# An antibody Fv against the N-terminal domain of DsbD

The target, an Acidobacteriota protein containing the N-terminal domain of the thiol:disulfide interchange protein DsbD: MEPAARGSSFQIAVVMNIRPGFHVNAREKSEEYLIATDLKAQLPSGFRSGEVVYPKGKLEAFAFSKKPLNVYQGTVILRLPVDALATAPPGEQHIPLKLRYQACSTELCLPPTTLPLDAAVNIAASASEARPAHSEIFSHR

The starting Fv: VH: EVQLLESGGGLVQPGGSLRLSCAASGFTFEDYLFSWVRQAPGKGLEWVSAIAPYLGKTYYADSVKGRFTISRDNSKNTLYLQMNSLRDEDTAVYYCAKYSVFASDKEFADWGQGTLVTVSS VL: DIQMTQSPSSLSASVGDRVTITCQASQDILTLLNWYQQRPGKAPKLLIFEASTLQTGVPSRFSGSGSGTDFTFTISSLQPEDIATYYCQQLLRFPWTFGQGTKLEIK

The predicted pose of the binder on its target:
Amino acid sequence: MEPAARGSSFQIAVVMNIRPGFHVNAREKSEEYLIATDLKAQLPSGFRSGEVVYPKGKLEAFAFSKKPLNVYQGTVILRLPVDALATAPPGEQHIPLKLRYQACSTELCLPPTTLPLDAAVNIAASASEARPAHSEIFSHR
Amino acid sequence: EVQLLESGGGLVQPGGSLRLSCAASGFTFEDYLFSWVRQAPGKGLEWVSAIAPYLGKTYYADSVKGRFTISRDNSKNTLYLQMNSLRDEDTAVYYCAKYSVFASDKEFADWGQGTLVTVSS
Amino acid sequence: DIQMTQSPSSLSASVGDRVTITCQASQDILTLLNWYQQRPGKAPKLLIFEASTLQTGVPSRFSGSGSGTDFTFTISSLQPEDIATYYCQQLLRFPWTFGQGTKLEIK
Repeated sequence: MEPAARGSSFQIAVVMNIRPGFHVNAREKSEEYLIATDLKAQLPSGFRSGEVVYPKGKLEAFAFSKKPLNVYQGTVILRLPVDALATAPPGEQHIPLKLRYQACSTELCLPPTTLPLDAAVNIAASASEARPAHSEIFSHR
Repeated sequence: EVQLLESGGGLVQPGGSLRLSCAASGFTFEDYLFSWVRQAPGKGLEWVSAIAPYLGKTYYADSVKGRFTISRDNSKNTLYLQMNSLRDEDTAVYYCAKYSVFASDKEFADWGQGTLVTVSS
Repeated sequence: DIQMTQSPSSLSASVGDRVTITCQASQDILTLLNWYQQRPGKAPKLLIFEASTLQTGVPSRFSGSGSGTDFTFTISSLQPEDIATYYCQQLLRFPWTFGQGTKLEIK
């Protein structure tokens, strides 16, 4: 006998708004010396995730690089699929995330940055949709 | 040791032309952005022009656009500024500046000692 | 174009004093700001880049802070060799404009 609440599956969407004139390196970076965009979750007990779904980047030429670079510009959405297991605590739960990226202008690269994020999800007996508080990931990169 | 040595300054009449050079050593010339910055006697610093590494995109202050041309010769480790149609207000010490394209580099920028350009009748 | 406004235009202080110079950008420049020292008759020398990072070889009495539009440069204990004019420069977008300069003298 299995007195499990119905498990639910949901997606966490991290929306990156990248300032015009700036870019970040795509997950599939072009050069070893660059830091790729990377999203990691620290899942609490009772949760399990799939792999982060990264969009394809675009190859662009920049003043500071000999070769075109695979980058993200504008608005970019990273998606993390998550399952709430039968053991997931009910009520509002918080899933910490860390977003690592390196922003560059057309002429200058900034140091890599790790941004802490928090996704709130409400766990009930029925399926729920979770949407993290918008990460206004500093659009000034 | 990074070295930047400007030359080619001098006295020239209004409407004349002059070419400045900046000889560089002690670093991989082709990897850096270069800029010309000028300072009129007793005045502050004024950005004049820049040239990016690799593809070599050029940028100019409005006050010199159309009259000045920045260029680089990576085989000679030399930066140039061709100045045409010179005016009295172009009188200044002209500095060559090297900039890293990564703000995480601990040696982000270096400047030369400057060369004086005097535009006088 | 982004305008950079320094305050004060000049200042006089005694050896050992804490000196503060400010720089205000006409728009948000993130942390893309340099501070330069120009001693009389010499070329400018980079002291601080990216608002707060010291260039190699720069004494620790120099520091910078700020982001966005408001930036501060500080000399924690003024030395006689610090007589110079100090300039800020924004590097967000060409033209990479300079502030008007702050002339520092010793009483």

The site consists mostly of target loops, including Ala63 to Lys66 and Glu107 to Pro111, with Phe22 and Tyr33 also in reach. At the start, heavy-chain Val101 and Ala103 form backbone hydrogen bonds with the target's Cys109, while the light chain meets Phe22, Glu107, Leu110 and Pro111. Numbering is sequential along each chain and follows no antibody scheme.

However plausible they seem, all structures and binding effects here are computed, not measured. Each variant is built on the best design so far, the reference, and compared with it.

## Around the target's Glu107 to Pro111 loop

What happens with histidine in place of heavy-chain Phe108 and lysine in place of light-chain Leu32? The variant underperforms badly in silico. In the reference, Phe108 in CDR-H3 rests on the target's Leu108, and Leu32 in CDR-L1 on its Leu110. The variant has no reliable pose, so its contacts are unknown. Both swaps bring polar groups to a greasy surface, a likely cost, but their effects cannot be separated.

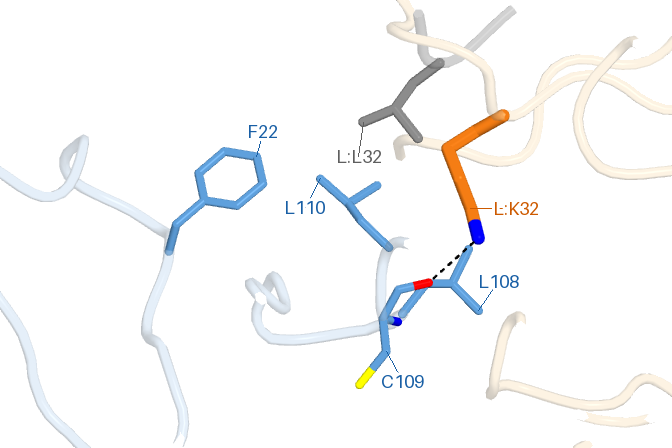
Lysine in place of light-chain Leu32 near the target's Phe22, Leu108, Cys109 and Leu110, with the old side chain gray, the new one orange and target residues blue. The close-ups each come from a single predicted structure, whose polar contacts are dashed; the text goes by what most predictions agree on, which may be fewer bonds.

How does tryptophan in place of heavy-chain Leu33 fare? It is predicted to be beneficial and joins the reference. The leucine, in CDR-H1, has no lasting contact with the target. Tryptophan reaches the target's Ala63 and Glu107 and hydrogen-bonds to the Glu107 backbone. Heavy-chain Pro53 gains Phe64 and light-chain Leu91 gains Leu108, although heavy-chain Tyr59 loses its hydrogen bond to Glu107. The large indole ring, with its NH donor, seems well suited to bridging two target loops.

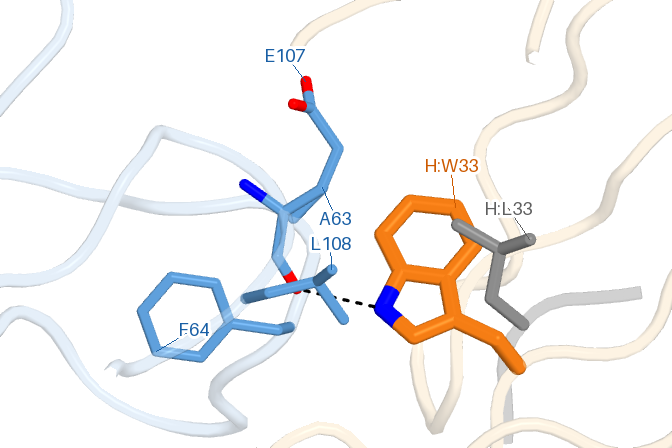
Tryptophan in place of heavy-chain Leu33, with the target's Ala63, Phe64, Glu107 and Leu108.

What of lysine in place of heavy-chain Asp31, together with methionine in place of light-chain Glu50? The pair outperforms the reference in silico, and both swaps are kept. Neither residue at position 31 touches the target consistently. Glu50, in CDR-L2, lies against the target's Leu110 and Pro111, whereas methionine only grazes Leu108 and Leu110. Heavy-chain Trp33 picks up Phe64, but heavy-chain Tyr54 loses it, and the salt bridge from heavy-chain Glu30 to the target's Lys66 disappears. Removing a charge beside nonpolar residues may help, but the contacts give no clear explanation, and neither swap can claim the credit.

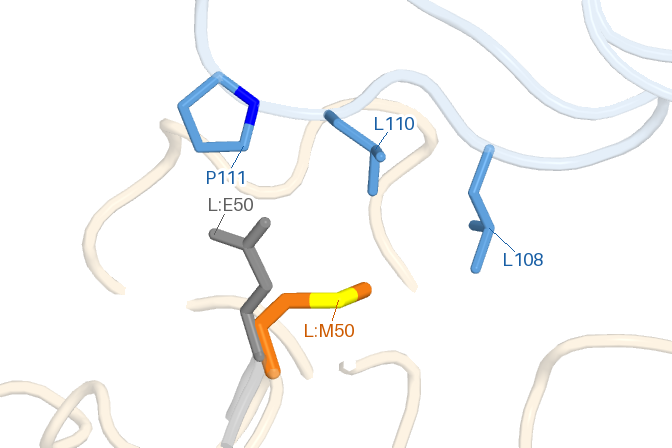
Methionine in place of light-chain Glu50, with the target's Leu108, Leu110 and Pro111.

## The target's Phe64 and Leu110

Is there room for tyrosine in place of heavy-chain Pro53? The swap is predicted to be strongly deleterious. Proline, in CDR-H2, sits against the target's Phe64, and with tyrosine no dependable pose emerges. Bulk could be a problem, as could losing the ring that restrains the loop's backbone.

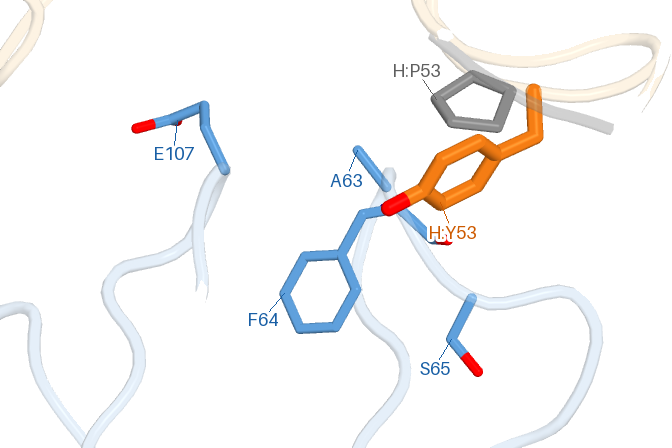
Tyrosine in place of heavy-chain Pro53, overlaid on the reference pose, with the target's Ala63, Phe64, Ser65 and Glu107.

What does arginine in place of light-chain Leu32 do? In silico, it underperforms by a wide margin. Leucine covers the target's Leu110, while arginine lies on Leu108 instead. Light-chain Leu91 and Leu92 lose Leu108 and Phe22 respectively, and heavy-chain Trp33 loses Phe64. Gains elsewhere, including the return of the salt bridge to Lys66, do not compensate. A positive charge appears ill suited to this nonpolar patch, which also fits the earlier lysine variant.

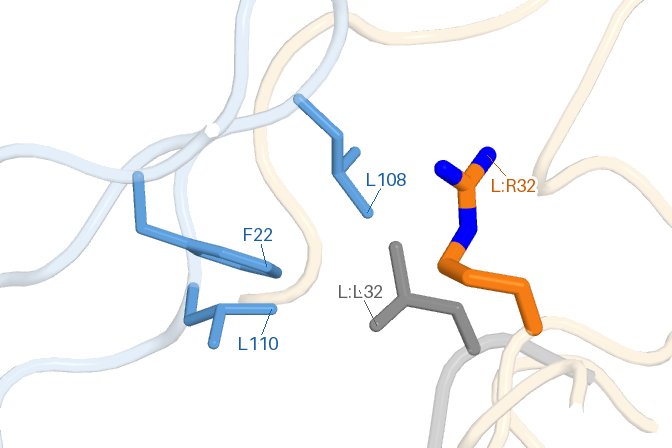
Arginine in place of light-chain Leu32, with the target's Phe22, Leu108 and Leu110.

How about serine in place of heavy-chain Pro53? The predicted effect is severely deleterious. Proline's contact with the target's Phe64 again gives way to a complex that cannot be placed with confidence. Since serine is small, excess bulk cannot be the whole story at this position.

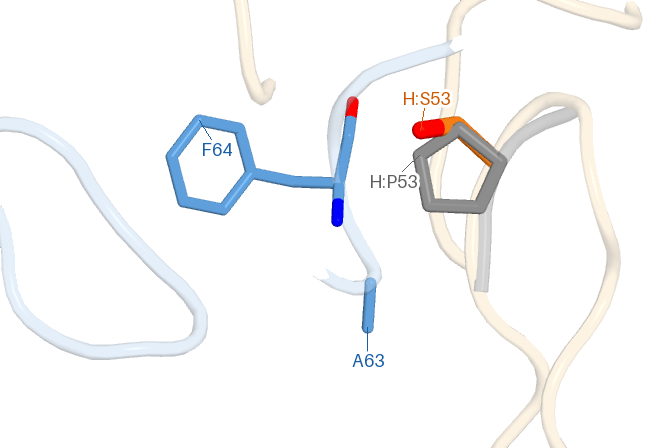
Serine in place of heavy-chain Pro53, overlaid on the reference pose, with the target's Ala63 and Phe64.

And leucine in place of heavy-chain Pro53, keeping the position nonpolar? This variant falls far below the reference in silico. Leucine still touches the target's Phe64, and heavy-chain Tyr54 regains it, but heavy-chain Trp33 loses Ala63 and Phe64, and heavy-chain Ala52 loses Ala63. Taken together, the three replacements suggest that proline's compact, rigid shape keeps its neighbors seated.

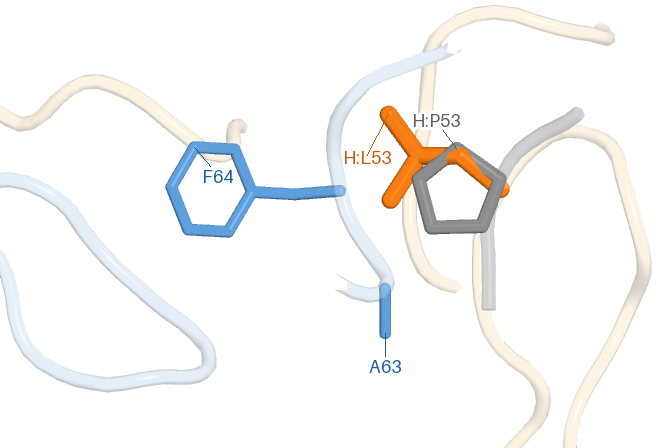
Leucine in place of heavy-chain Pro53, with the target's Ala63 and Phe64.

## CDR-H3 and CDR-H2 along the target's loops

What follows from leucine in place of heavy-chain Ala103? The variant outperforms the reference in silico and replaces it. Alanine, in CDR-H3, touches the target's Leu110 and Pro111. Leucine keeps the backbone hydrogen bond with Cys109 and lies against both Leu108 and Leu110. Heavy-chain Ser104 and light-chain Met50 now meet Pro111, while light-chain Leu32 loses Leu110. The longer side chain probably buries more hydrophobic surface without disturbing the backbone pairing.

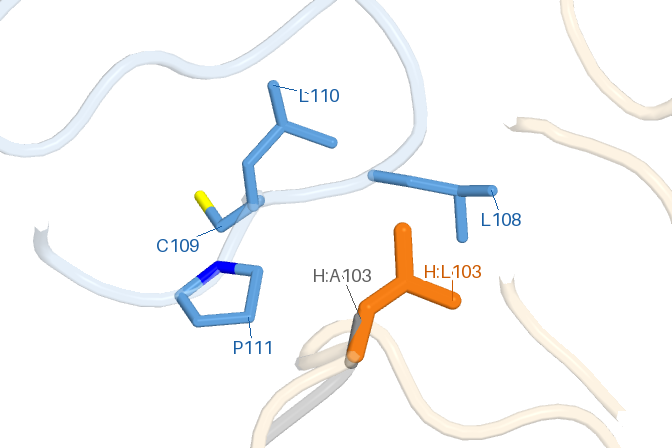
Leucine in place of heavy-chain Ala103, with the target's Leu108, Cys109, Leu110 and Pro111.

Does leucine in place of heavy-chain Tyr54 make a difference? It is predicted to be deleterious. The CDR-H2 tyrosine spans the target's Ser65 and Lys66, but leucine reaches only Ser65. Heavy-chain Leu55 takes over Lys66, and heavy-chain Trp33 loses Phe64. A broad ring with a polar tip may suit this polar stretch better.

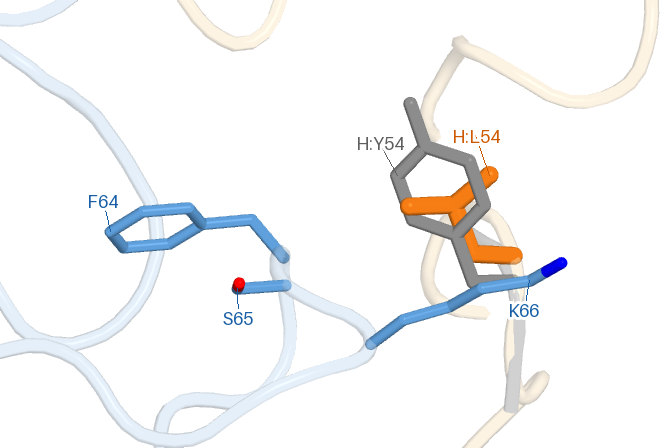
Leucine in place of heavy-chain Tyr54, with the target's Phe64, Ser65 and Lys66.

## Around the target's Glu107

How does the interface respond to valine in place of heavy-chain Trp33? The variant underperforms in silico. Tryptophan contacts the target's Ala63, Phe64 and Glu107 and bonds to the Glu107 backbone, whereas valine holds on to nothing. Light-chain Trp96 also loses Glu107. Valine is presumably too short to cross the gap.

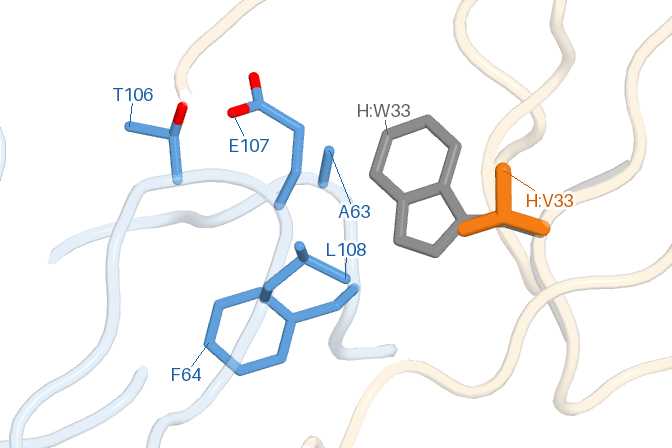
Valine in place of heavy-chain Trp33, with the target's Ala63, Phe64, Thr106, Glu107 and Leu108.

What comes of histidine in place of light-chain Phe94? The swap is predicted to be neutral, and the reference stands. Phenylalanine, in CDR-L3, simply leans on the target's Glu107. Histidine keeps that contact and adds hydrogen bonds. Light-chain Trp96 trades packing on Glu107 for a hydrogen bond, and heavy-chain Trp33 loses Phe64. The new bonds may only repay the lost packing and the cost of displacing water.

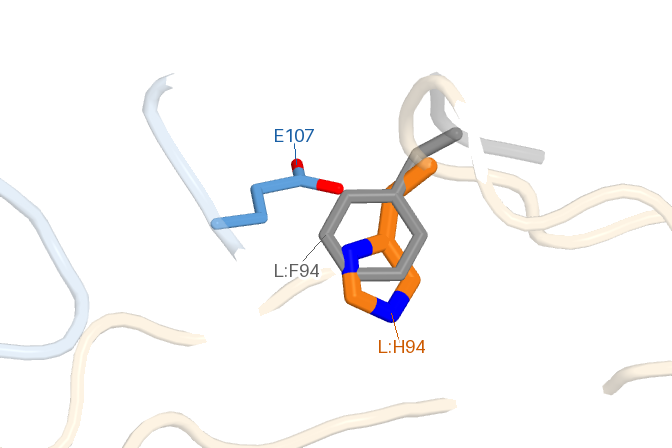
Histidine in place of light-chain Phe94, with the target's Glu107.

What if the heavy chain has glutamate in place of Trp33 and tryptophan in place of Val101? The combination is predicted to be highly deleterious. In the reference, Trp33 bridges two target loops, while Val101 touches the target's Phe64 and pairs with the Cys109 backbone. The variant settles into no trustworthy pose. Glutamate might repel Glu107 and tryptophan might crowd Phe64, but either swap or both could be responsible.

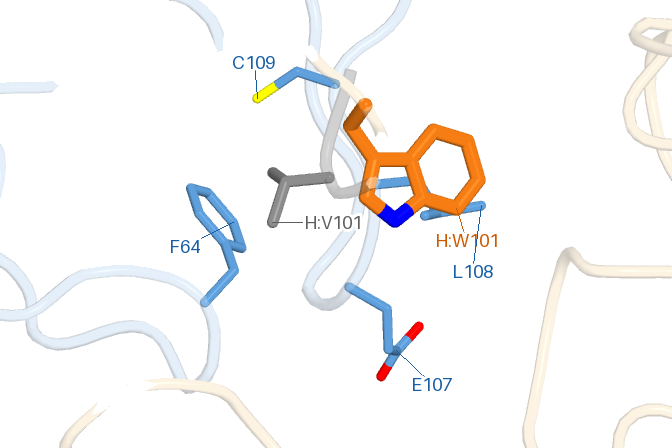
Tryptophan in place of heavy-chain Val101, overlaid on the reference pose, with the target's Phe64, Glu107, Leu108 and Cys109.

Where does isoleucine in place of heavy-chain Trp33 leave the design? It underperforms the reference in silico. Isoleucine merely brushes the target's Glu107 and Leu108, giving up tryptophan's packing and hydrogen bond, and light-chain Trp96 again loses Glu107. The salt bridge to Lys66 returns without making up the difference. As with leucine and valine, hydrophobicity alone seems insufficient.

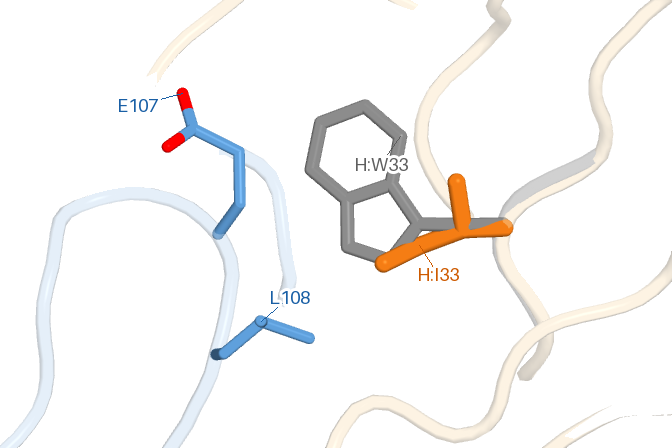
Isoleucine in place of heavy-chain Trp33, with the reference binder overlaid on the new pose, near the target's Glu107 and Leu108.

What about phenylalanine in place of heavy-chain Trp33, with isoleucine in place of heavy-chain Val101? A large deleterious effect is predicted. Phenylalanine still touches the target's Glu107 but loses Ala63, Phe64 and the hydrogen bond, and light-chain Trp96 loses Glu107. Isoleucine preserves valine's contacts with Phe64 and Cys109. The visible losses center on position 33, but they do not fully explain so steep a drop, and isoleucine may share the blame.

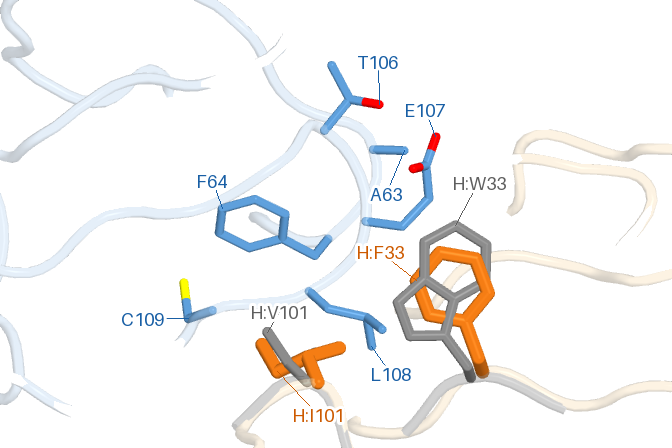
Phenylalanine in place of heavy-chain Trp33 and isoleucine in place of heavy-chain Val101, with the target's Ala63, Phe64, Thr106, Glu107, Leu108 and Cys109.

## The whole interface

The best design carries heavy-chain Lys31, Trp33 and Leu103 and light-chain Met50. It far outperforms the start in silico, and its interface is predicted with confidence.

Its sequence: VH: EVQLLESGGGLVQPGGSLRLSCAASGFTFEKYWFSWVRQAPGKGLEWVSAIAPYLGKTYYADSVKGRFTISRDNSKNTLYLQMNSLRDEDTAVYYCAKYSVFLSDKEFADWGQGTLVTVSS VL: DIQMTQSPSSLSASVGDRVTITCQASQDILTLLNWYQQRPGKAPKLLIFMASTLQTGVPSRFSGSGSGTDFTFTISSLQPEDIATYYCQQLLRFPWTFGQGTKLEIK

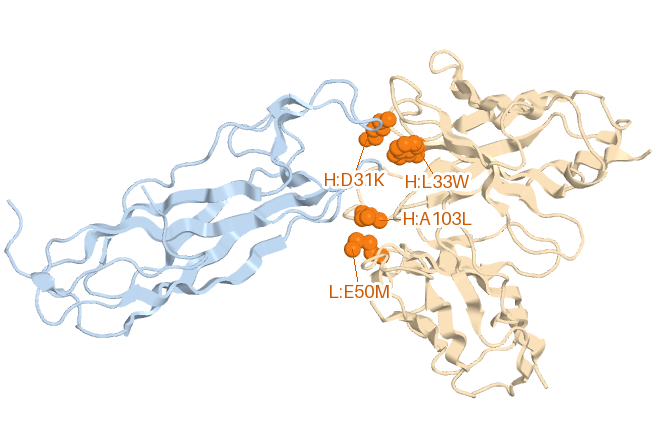
The whole final complex, with the target pale blue, the binder pale orange and side chains that differ from the start shown as orange spheres.

The predictions favor a binder that pairs its backbone with the target's Cys109, through heavy-chain Val101 and Leu103, and covers the flanking Leu108 and Leu110 with nonpolar side chains. Leucine is preferred to alanine at heavy-chain position 103, with heavy-chain Phe108 and light-chain Leu91 also on Leu108. To reach the target's Ala63 to Lys66 loop, they favor heavy-chain tryptophan at 33, bridging to the Glu107 backbone, rigid proline at 53 and tyrosine at 54. Light-chain position 94 accepts phenylalanine or histidine beside Glu107.

They argue against smaller side chains at heavy-chain position 33, replacing heavy-chain Pro53, and a positive charge at light-chain position 32. Extra hydrogen bonds or a restored salt bridge bring no predicted gain in these variants when packing is lost along the way.